The target is the DUF1840 domain-containing protein from Orrella.

Target sequence: MLVTFSSKADMDVMMMEKDARQVLTAAGKITGPEIPERGVFTVEQIDEALHSLQLAIGQESASMDRHPDDQDEDEDDRKPKTKEVVLLAQRASPLMQMMRKSKQANAPVMWETGSGW

Starting binder sequence: SIARRVGRFAAVHFGPSPEEAAEAKVEELRERGIRPSDDQRRRIADAFADYFTKLYRLSLRRLGLPDEAIEAAFEYSRQLKRELYKAVREIARQ

Modelled complex:
């Protein structure tokens, strides 16, 4: 399932449901596995959401710095050779950019799942 | 190659690759009881690739747009998405 984020201040951002769940949890919008079919970051909520995302990114980055390269070679053979772990920072970056532009434009950021069926 | 540039653009600016997004859409169809044929899946993937290519080209053109035209570019990008989903529905009915 694709989740689409939109704002009048930026182009749409798409995420795989798994990634959107991680990002929305880190932003403080959900606490369980279910993503509301529609939702909003109001203008007033954007700064708190950005702060929460930045904290979560910092925590993940610190965890990855312990053994970033050694885990690629020493871990389970099931990992593909071209495994590029996409960090929360990279997954959230387009949405965070939209949030910054939206705050500056005094506009909300909205999301929708299952788009237009 | 344009495909590599679009793939890099998608990874940095929008999220999934065109291929990942297309397969996520196919899985949505399956959850609704619609099982696309291999040909339908290929056509859906082509539609997503075309859409991402158009977004990439729009992002390059945006760099030269005056401020008053930027909102129109964002609205056009949403129209492109609506056209993509319309095309996917049409493919799935065939």
């Amino acid at each position: 399932m694709l989740v689409t984020f939109s704002s009048k201040a930026d182009m749409d951002v798409m995420m795989m449901e798994k990634d959107a769940r991680q990002v929305l949890t880190a932003a403080g919008k959900i606490t369980g596995p279910e993503i509301p079919e529609r939702g909003v970051f109001t203008v007033e909520q954007i700064d708190e959401a950005l702060h929460s995302l930045q904290l979560a990114i910092g925590q993940e980055s610190a965890s990855m710095d312990r053994h970033p390269d050694d885990q690629d070679e020493d871990e389970d053979d099931r990992k593909p050779k071209t495994k590029e772990v996409v960090l929360l920072a990279q997954r959230a970056s387009p949405l965070m950019q939209m949030m910054r532009k939206s705050k500056q434009a005094n506009a909300p950021v909205m999301w929708e799942t299952g788009s237009g069926w | 190659s344009i495909a590599r540039r679009v793939g890099r653009f998608a990874a940095v600016h929008f999220g999934p690759s065109p291929e990942e997004a297309a397969e996520a859409k196919v899985e949505e169809l399956r959850e609704r009881g619609i099982r696309p044929s291999d040909d339908q899946r290929r056509r859906i993937a082509d539609a997503f690739a075309d859409y991402f290519t158009k977004l990439y080209r729009l992002s390059l053109r945006r760099l030269g747009l005056p401020d008053e035209a930027i909102e129109a570019a964002f609205e056009y990008s949403r129209q492109l998405k609506r056209e993509l989903y319309k095309a996917v529905r049409e493919i799935a009915r065939q």

Every structure and every effect on binding described here comes from computation; none has been measured in a laboratory.

## Mutant 1: A21L + E71R + F74L + K81D

Made on the starting binder, which is the first working design, this mutant is predicted to be strongly deleterious, so the working design stays as it is. In that design, A21 on helix 2 sits against the target's L2. On helix 4, F74 covers the target's A9, D10 and M11, E71 grazes its K8, and K81 rests on T4 and M14 while forming a salt bridge with D12. The mutant gives no reliable model of the complex, so its new contacts cannot be read. K81D probably hurts, since it sets a negative charge near the target's D12, but four substitutions changed together and none can be singled out.

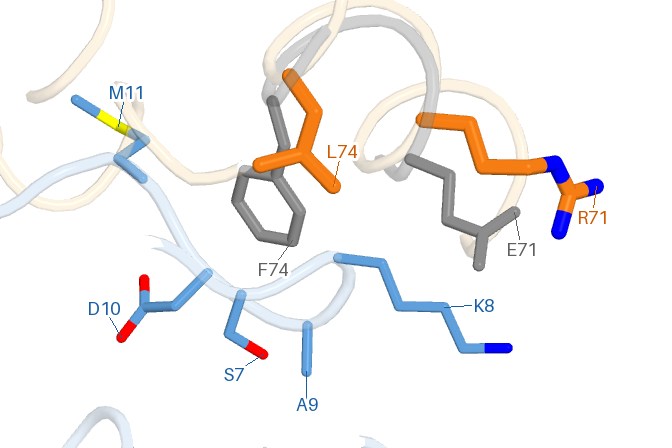
Close-up of F74L and E71R, the mutant laid onto the earlier design's pose, with the old side chains in gray, the new ones in orange and target residues S7, K8, A9, D10 and M11 in blue. These views use one predicted model apiece and draw its polar contacts as dashes; only those that persist from model to model count as bonds in the text.

## Mutant 2: K81R

The helix 4 lysine is now changed alone, to arginine. The substitution is predicted to be neutral, and the working design keeps K81. Both side chains lie against the target's T4 and M14, and both form a salt bridge with its D12. The likely reason for the tie is that arginine preserves the positive charge that D12 attracts. Nearby, the binder's S77 gains a contact with the target's M11, with no clear effect on the ranking.

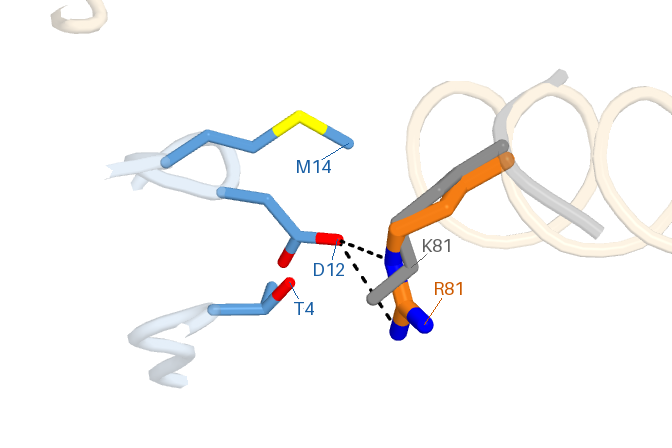
Close-up of K81R, with target residues T4, D12 and M14.

## Mutant 3: F14H

F14 lies near the end of helix 1, where its backbone hydrogen-bonds to the backbone of the target's M14. Replacing it with histidine is predicted to be beneficial, and F14H joins the working design. The modelled backbone bond is gone. Instead, H14 rests against the target's Q90, and L58 on helix 3 picks up a contact with M11. A polar ring may suit polar Q90 better than a purely hydrophobic one, though the contacts alone don't settle where the gain comes from.

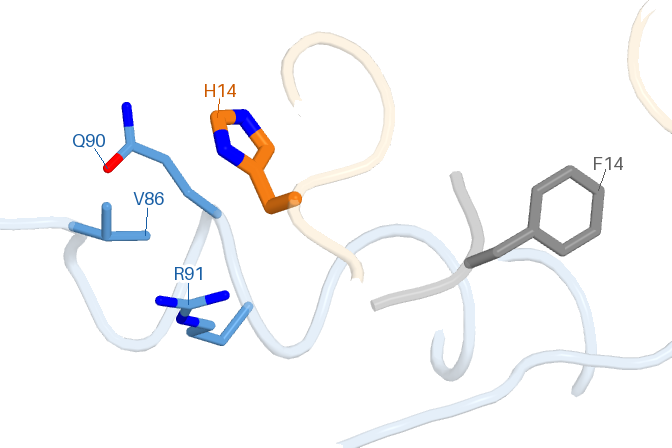
Close-up of F14H, the old binder laid onto the new pose, with target residues V86, Q90 and R91.

## Mutant 4: A21E + F48W + S77N + R89E

This mutant is a far poorer predicted binder, and the working design is unchanged. Before the change, A21 and F48, on helices 2 and 3, both touch the target's L2. On helix 4, S77 touches M11, while the R89 side chain hydrogen-bonds to the backbone of G116 and lies on W117. No trustworthy pose replaces these contacts. A21E plausibly contributes by bringing a charge to hydrophobic L2, but the four effects cannot be separated.

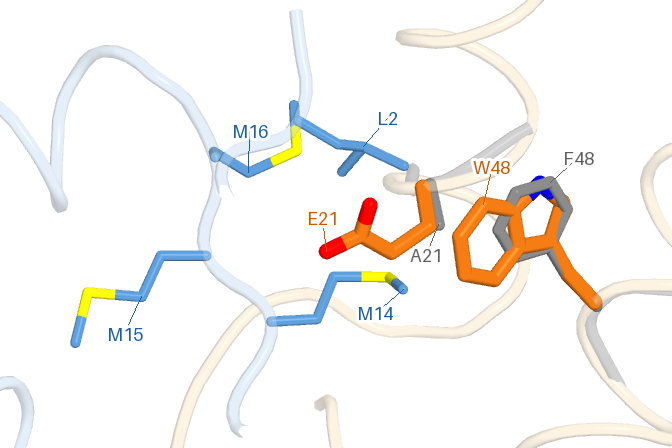
Close-up of F48W and A21E, the mutant laid onto the earlier design's pose, with target residues L2, M14, M15 and M16.

## Mutant 5: A21L + F74K + K81Y + Y85T

Here one substitution falls on helix 2 and three on helix 4. Together they are computed to be highly unfavorable, and the working design stands. It has A21 on the target's L2, F74 over A9, D10 and M11, K81 in a salt bridge with D12, and Y85 against S115 and G116. The mutant's binding mode cannot be modelled with any confidence. One likely cost is the charge lost in K81Y, since tyrosine cannot form a salt bridge with D12, but the blame may be shared.

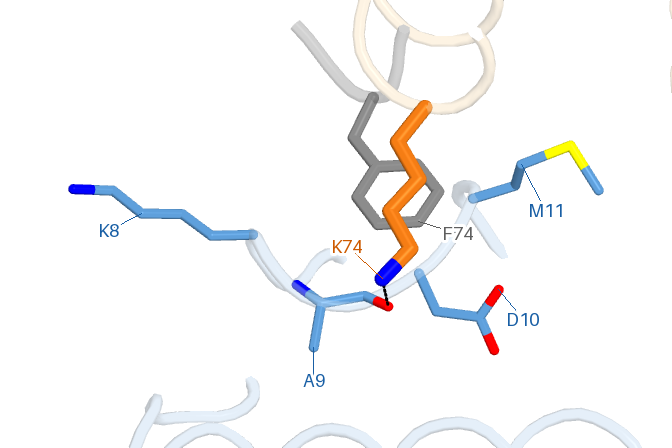
Close-up of F74K, with target residues K8, A9, D10 and M11.

## Mutant 6: H13Y

The helix 1 histidine beside H14 becomes a tyrosine. Predicted affinity is about the same, so H13 is kept. Neither side chain does more than brush the target's P94, which fits the lack of effect: a larger aromatic ring adds little where it finds little to touch. Two contacts elsewhere disappear from the model, L58 with the target's M11 and Y85 with its S115, without a clear penalty.

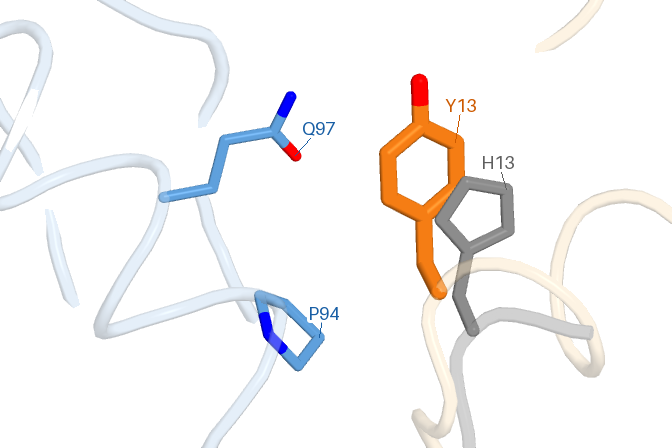
Close-up of H13Y, with target residues P94 and Q97.

## Mutant 7: S77L

On helix 4, small, polar S77 gives way to leucine. The mutant is expected to be a weaker binder, and the working design keeps its serine. The surprise is that S77 and L77 both touch the target's M11, so a hydrophobic match at this spot is not enough. Meanwhile, L58 loses its own contact with M11 and K81 loses its salt bridge with D12. Leucine's extra bulk may crowd these neighbors.

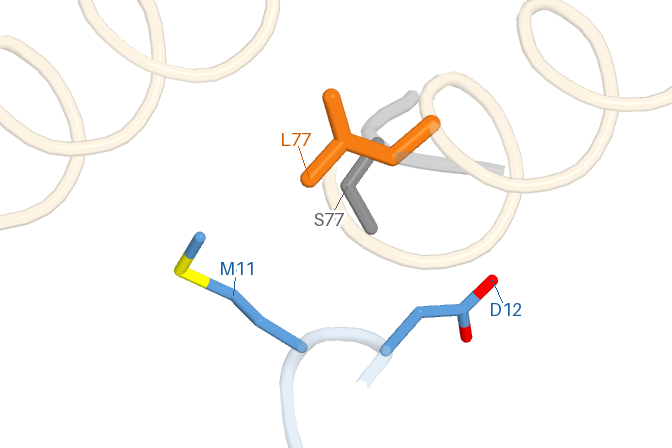
Close-up of S77L, with target residues M11 and D12.

## Mutant 8: L58I

L58 sits on helix 3 against the target's M11. Changing it to isoleucine is predicted to be neutral, and leucine remains in the working design. I58 makes the same contact. The two side chains are equally hydrophobic in character and contain the same number of atoms, which probably explains why M11 accepts either.

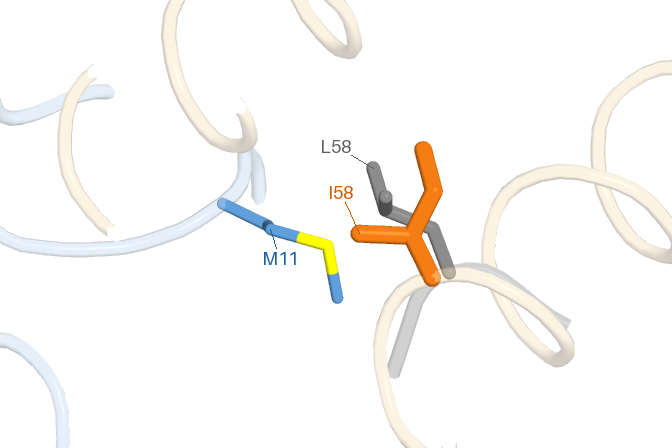
Close-up of L58I, with target residue M11.

## Mutant 9: E28A

E28, on helix 2, touches the target's M1 and G114, and its side chain hydrogen-bonds to the backbone of L2. Cutting it back to alanine is computed to be unfavorable, and E28 stays. A28 has no lasting contact with the target. Other parts of the interface rearrange: R62 trades its salt bridge with D10 for a contact with M11, K81 forms a salt bridge with E112, and R89 hydrogen-bonds to the backbone of W117, while F52 and L58 lose M14 and M11. These gains do not make up the difference, probably because alanine has no polar group to replace glutamate's hydrogen bond.

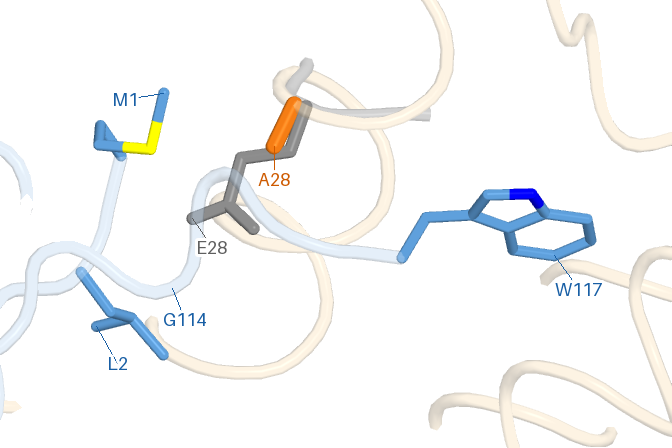
Close-up of E28A, with target residues M1, L2, G114 and W117.

## Mutant 10: Y51K

This single substitution, at the middle of the three-residue stretch from D50 to F52 on helix 3, is predicted to be strongly deleterious, so Y51 is retained. In the working design, the tyrosine only grazes the target's D12 and M14, and the lysine mutant has no dependable pose. Swapping an aromatic ring for a charged chain beside hydrophobic M14 looks unfavorable, yet such light contacts do not explain so large a drop.

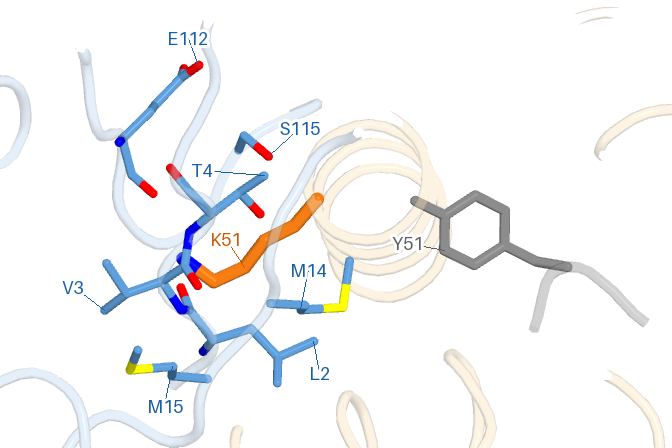
Close-up of Y51K, the mutant laid onto the earlier design's pose, with target residues L2, V3, T4, M14, M15, E112 and S115.

## Mutant 11: A24F

A24 is a small helix 2 residue in contact with the target's M1, L2 and M16. With phenylalanine in its place, predicted affinity is lower, and the alanine is kept. F24 still reaches L2 and M16 but loses M1. Around it, H14 leaves Q90, A21 leaves L2, and R62 exchanges its salt bridge with D10 for hydrogen bonds to the backbones of K8 and D10. E71 also gains a contact with K8. The simplest reading is that the ring is too large for this close-fitting spot.

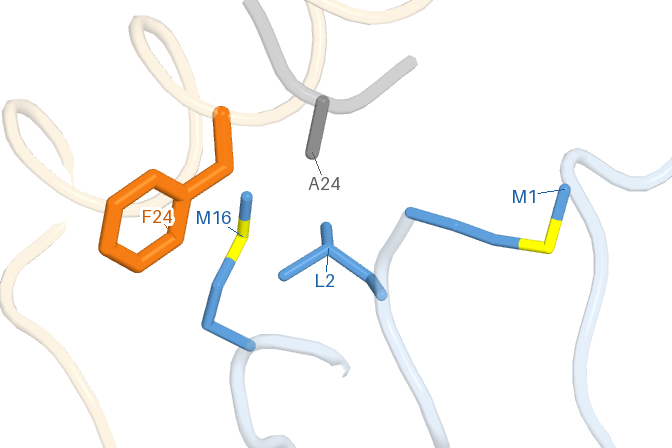
Close-up of A24F, with target residues M1, L2 and M16.

## Mutant 12: A24Q + L29M + F74M + A92V

Spread over helices 2 and 4, this combination is a poorer predicted binder, and none of it is carried forward. Many contacts survive. Q24 keeps M1, L2 and M16 and adds a hydrogen bond to the backbone of M1; M29 stays on W117, as L29 does; M74 keeps A9, D10 and M11 and adds K8. A92 loses its faint touch on W117. Elsewhere, R62 and K81 gain hydrogen bonds, to the backbone of A9 and to T4, while R78 loses one to the backbone of D10. The contacts don't explain the result, nor do they show which substitution is responsible.

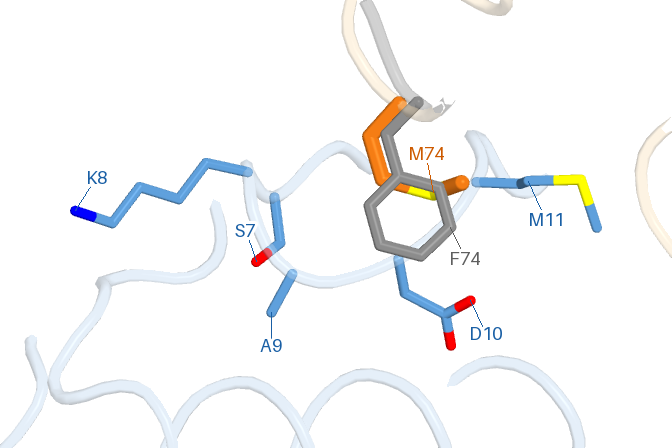
Close-up of F74M, with target residues S7, K8, A9, D10 and M11.

## Mutant 13: R62K

R62, on helix 3, forms a salt bridge with the target's D10 but also lies near K101, which carries the same charge. Lysine here is predicted to be neutral, and the working design keeps arginine. K62 gives up the salt bridge and rests on M11 instead, still close to K101. Perhaps the new contact offsets the lost one, since both residues keep a positive charge.

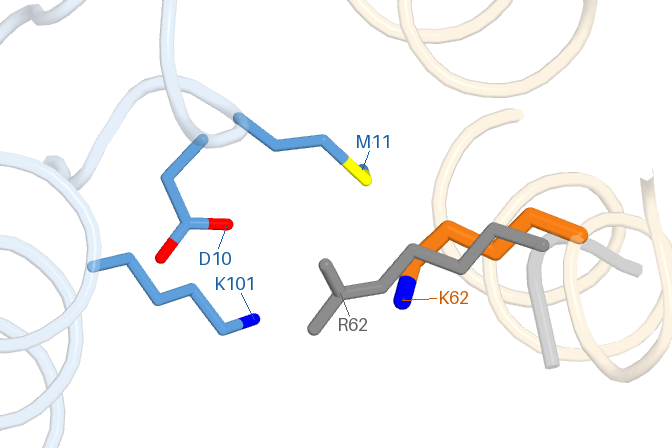
Close-up of R62K, with target residues D10, M11 and K101.

## Mutant 14: K25V

K25, on helix 2, uses its side chain to hydrogen-bond to the backbone of the target's S115. Changing it to valine makes a better predicted binder, and V25 enters the working design. The hydrogen bond is lost, but V25 now lies against W117, where a hydrophobic side chain plausibly suits the large aromatic surface better than a charged one. E28 moves too, leaving M1 and the backbone of L2 for W117 and a hydrogen bond with S115, and K81 gains a contact with D12.

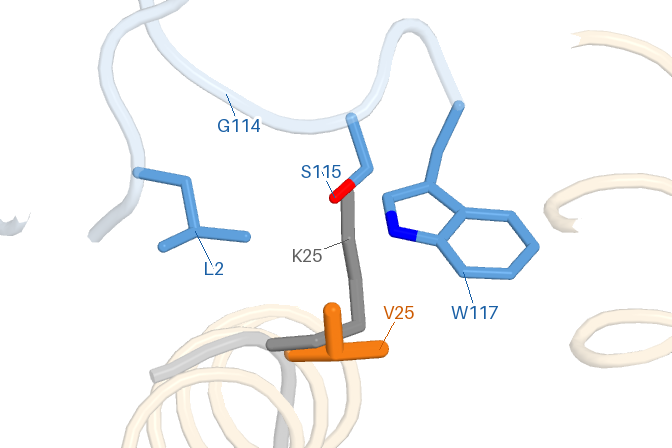
Close-up of K25V, with target residues L2, G114, S115 and W117.

## Mutant 15: E28D + F48L + R62M + F74E

All four positions touch the target in the working design, and changing them together is predicted to be severely deleterious; the design is left alone. E28 contacts G114, S115 and W117, with hydrogen bonds to S115. F48 covers L2 and M14, R62 pairs with D10, and F74 spans A9, D10 and M11. The mutant has no credible bound model. F74E likely hurts by placing a negative charge near D10, though its share of the loss is unknown.

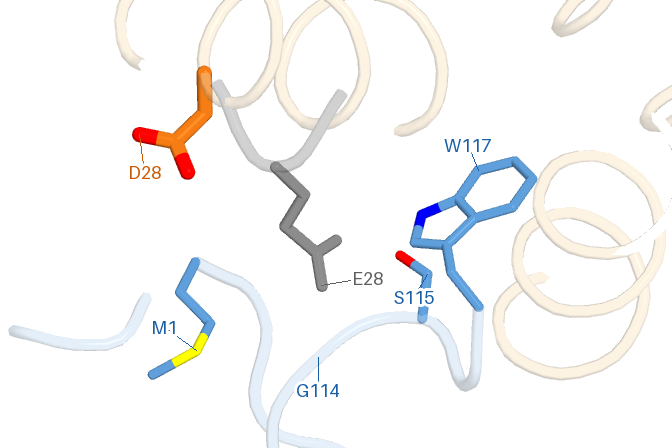
Close-up of E28D, the mutant laid onto the earlier design's pose, with target residues M1, G114, S115 and W117.

## Mutant 16: L58Y + F74R + S77T + R78K

This mutant, altered on helices 3 and 4, is expected to be a much weaker binder, and the working design persists. Here the model can be read, and it shows contacts thinning out. Y58 and K78 have no steady hold on the target, T77 only skims D12 where S77 met M11, and R74 leaves A9, D10 and M11 for K8. K81 also swaps D12 for a hydrogen bond with T4. R74 beside K8 pairs two positive charges, a probable but unisolated cost.

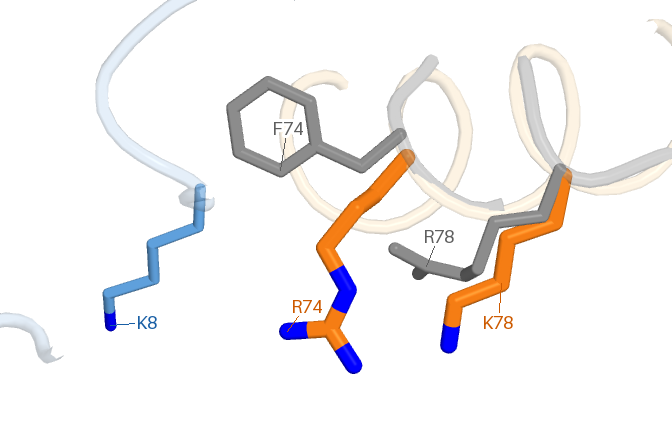
Close-up of F74R and R78K, the old binder laid onto the new pose, with target residue K8.

## Mutant 17: L58F

The helix 3 leucine is tested again, now as phenylalanine. The substitution is computed to be unfavorable, and L58 stays. F58 still touches the target's M11, but R62 loses its salt bridge with D10 and K81 its contact with D12. The broader ring may disturb the neighboring contacts. The lost salt bridge is unlikely to be the whole story, because R62K lost it too and came out neutral.

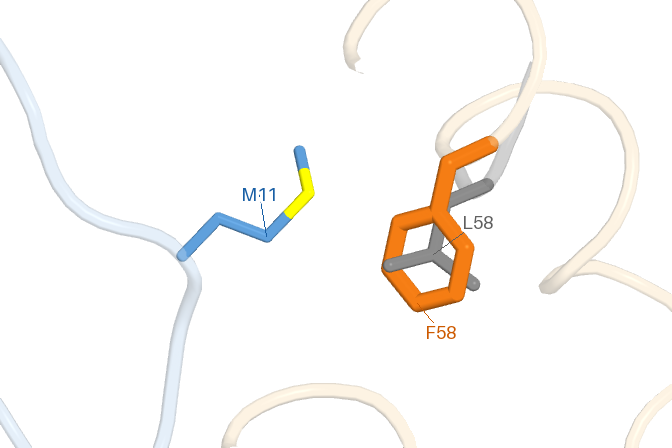
Close-up of L58F, with target residue M11.

## Mutant 18: A24I + V25F + L29V + Y51W

Four hydrophobic or aromatic substitutions on helices 2 and 3 give a mutant with lower predicted affinity, so the working design is retained. The binder shifts on the target. I24 keeps only M16, having lost M1 and L2; F25 and V29 stay on W117; W51 makes firmer contact with M14. H14 and P16 lose Q90 and M14. E28 leaves G114, gains M1 and a hydrogen bond to its backbone, and ends up near the target's E17, where like charges should repel. Which substitution drives the shift is unclear.

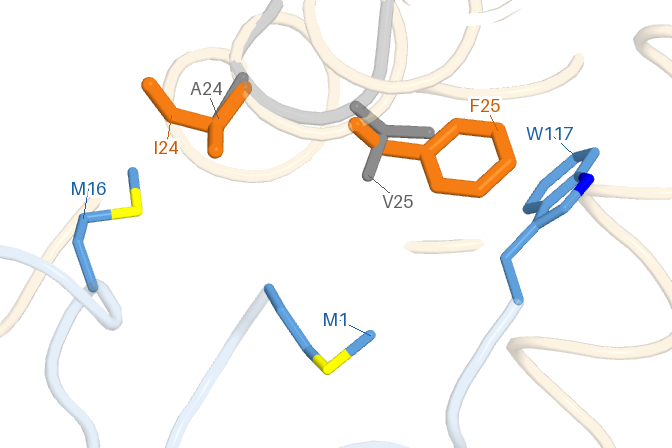
Close-up of A24I and V25F, the old binder laid onto the new pose, with target residues M1, M16 and W117.

## Mutant 19: A11D + H13Y + P16M + K81R

Three of these substitutions lie in or just after helix 1, and the fourth is on helix 4. Together they are predicted to be beneficial, and all four are carried forward. D11's backbone hydrogen-bonds to the target's R91. Y13 touches M11, V13 and P94, and its side chain hydrogen-bonds to the backbone of M11. M16 reaches L2 and M15 as well as the M14 and M16 that P16 already met. R81 keeps the salt bridge with D12 and adds T4 and M14. F9 gains M11, and H14 trades Q90 for V13 and a hydrogen bond to the backbone of M14; E20 and A21 lose M16 and L2. A longer hydrophobic chain at position 16 fits this methionine-rich surface, but the credit belongs to the group. H13Y and K81R were each neutral alone, in earlier working designs.

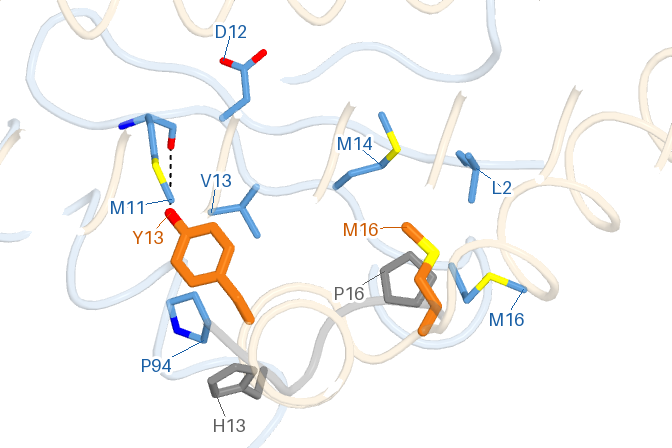
Close-up of P16M and H13Y, with target residues L2, M11, D12, V13, M14, M16 and P94.

## The best design

Mutant 19 is the best design overall, with predicted affinity far higher than that of the starting binder. It carries A11D, H13Y, F14H, P16M, K25V and K81R.

Final binder sequence: SIARRVGRFADVYHGMSPEEAAEAVVEELRERGIRPSDDQRRRIADAFADYFTKLYRLSLRRLGLPDEAIEAAFEYSRQLRRELYKAVREIARQ

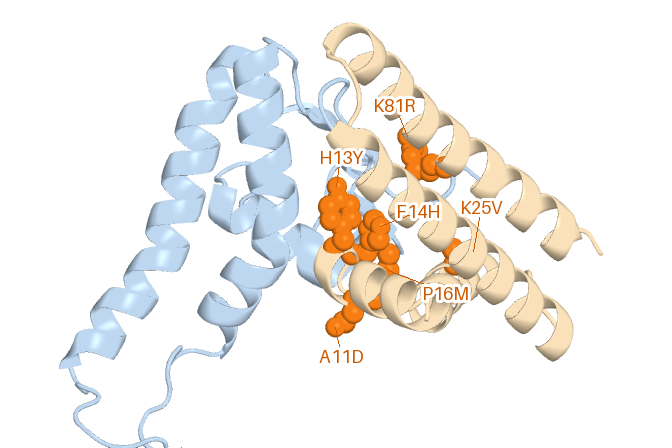
The whole final complex, target in pale blue and binder in pale orange, with the side chains that differ from the start shown as orange spheres.

## What this target wants from a binder

The predictions favor hydrophobic side chains over the target's L2, M11, M14 and M16, and over W117. Position 25 does better with valine than lysine. Position 58 accepts leucine or isoleucine, but phenylalanine is unfavorable. Position 16 appears to suit methionine, though that comes from a group of four, as does the fuller contact of Y13.

Size matters as much as greasiness. Position 24 favors alanine over phenylalanine, and position 77 favors serine over leucine, even though the larger residues keep contact with the target.

Polar and charged groups pay off in specific places. Position 28 wants glutamate rather than alanine, and position 14 prefers histidine to phenylalanine. Position 81, facing D12, takes lysine or arginine equally well; aspartate and tyrosine appear only in failed combinations. Position 62 also tolerates either positive residue.

Y51 should not become lysine, although its contacts don't show why. F74 is best left alone for now: leucine, lysine, methionine, glutamate and arginine all appear in losing mutants, but never by themselves. The same caution covers A21, F48 and R89, whose replacements were tried only in groups that did far worse.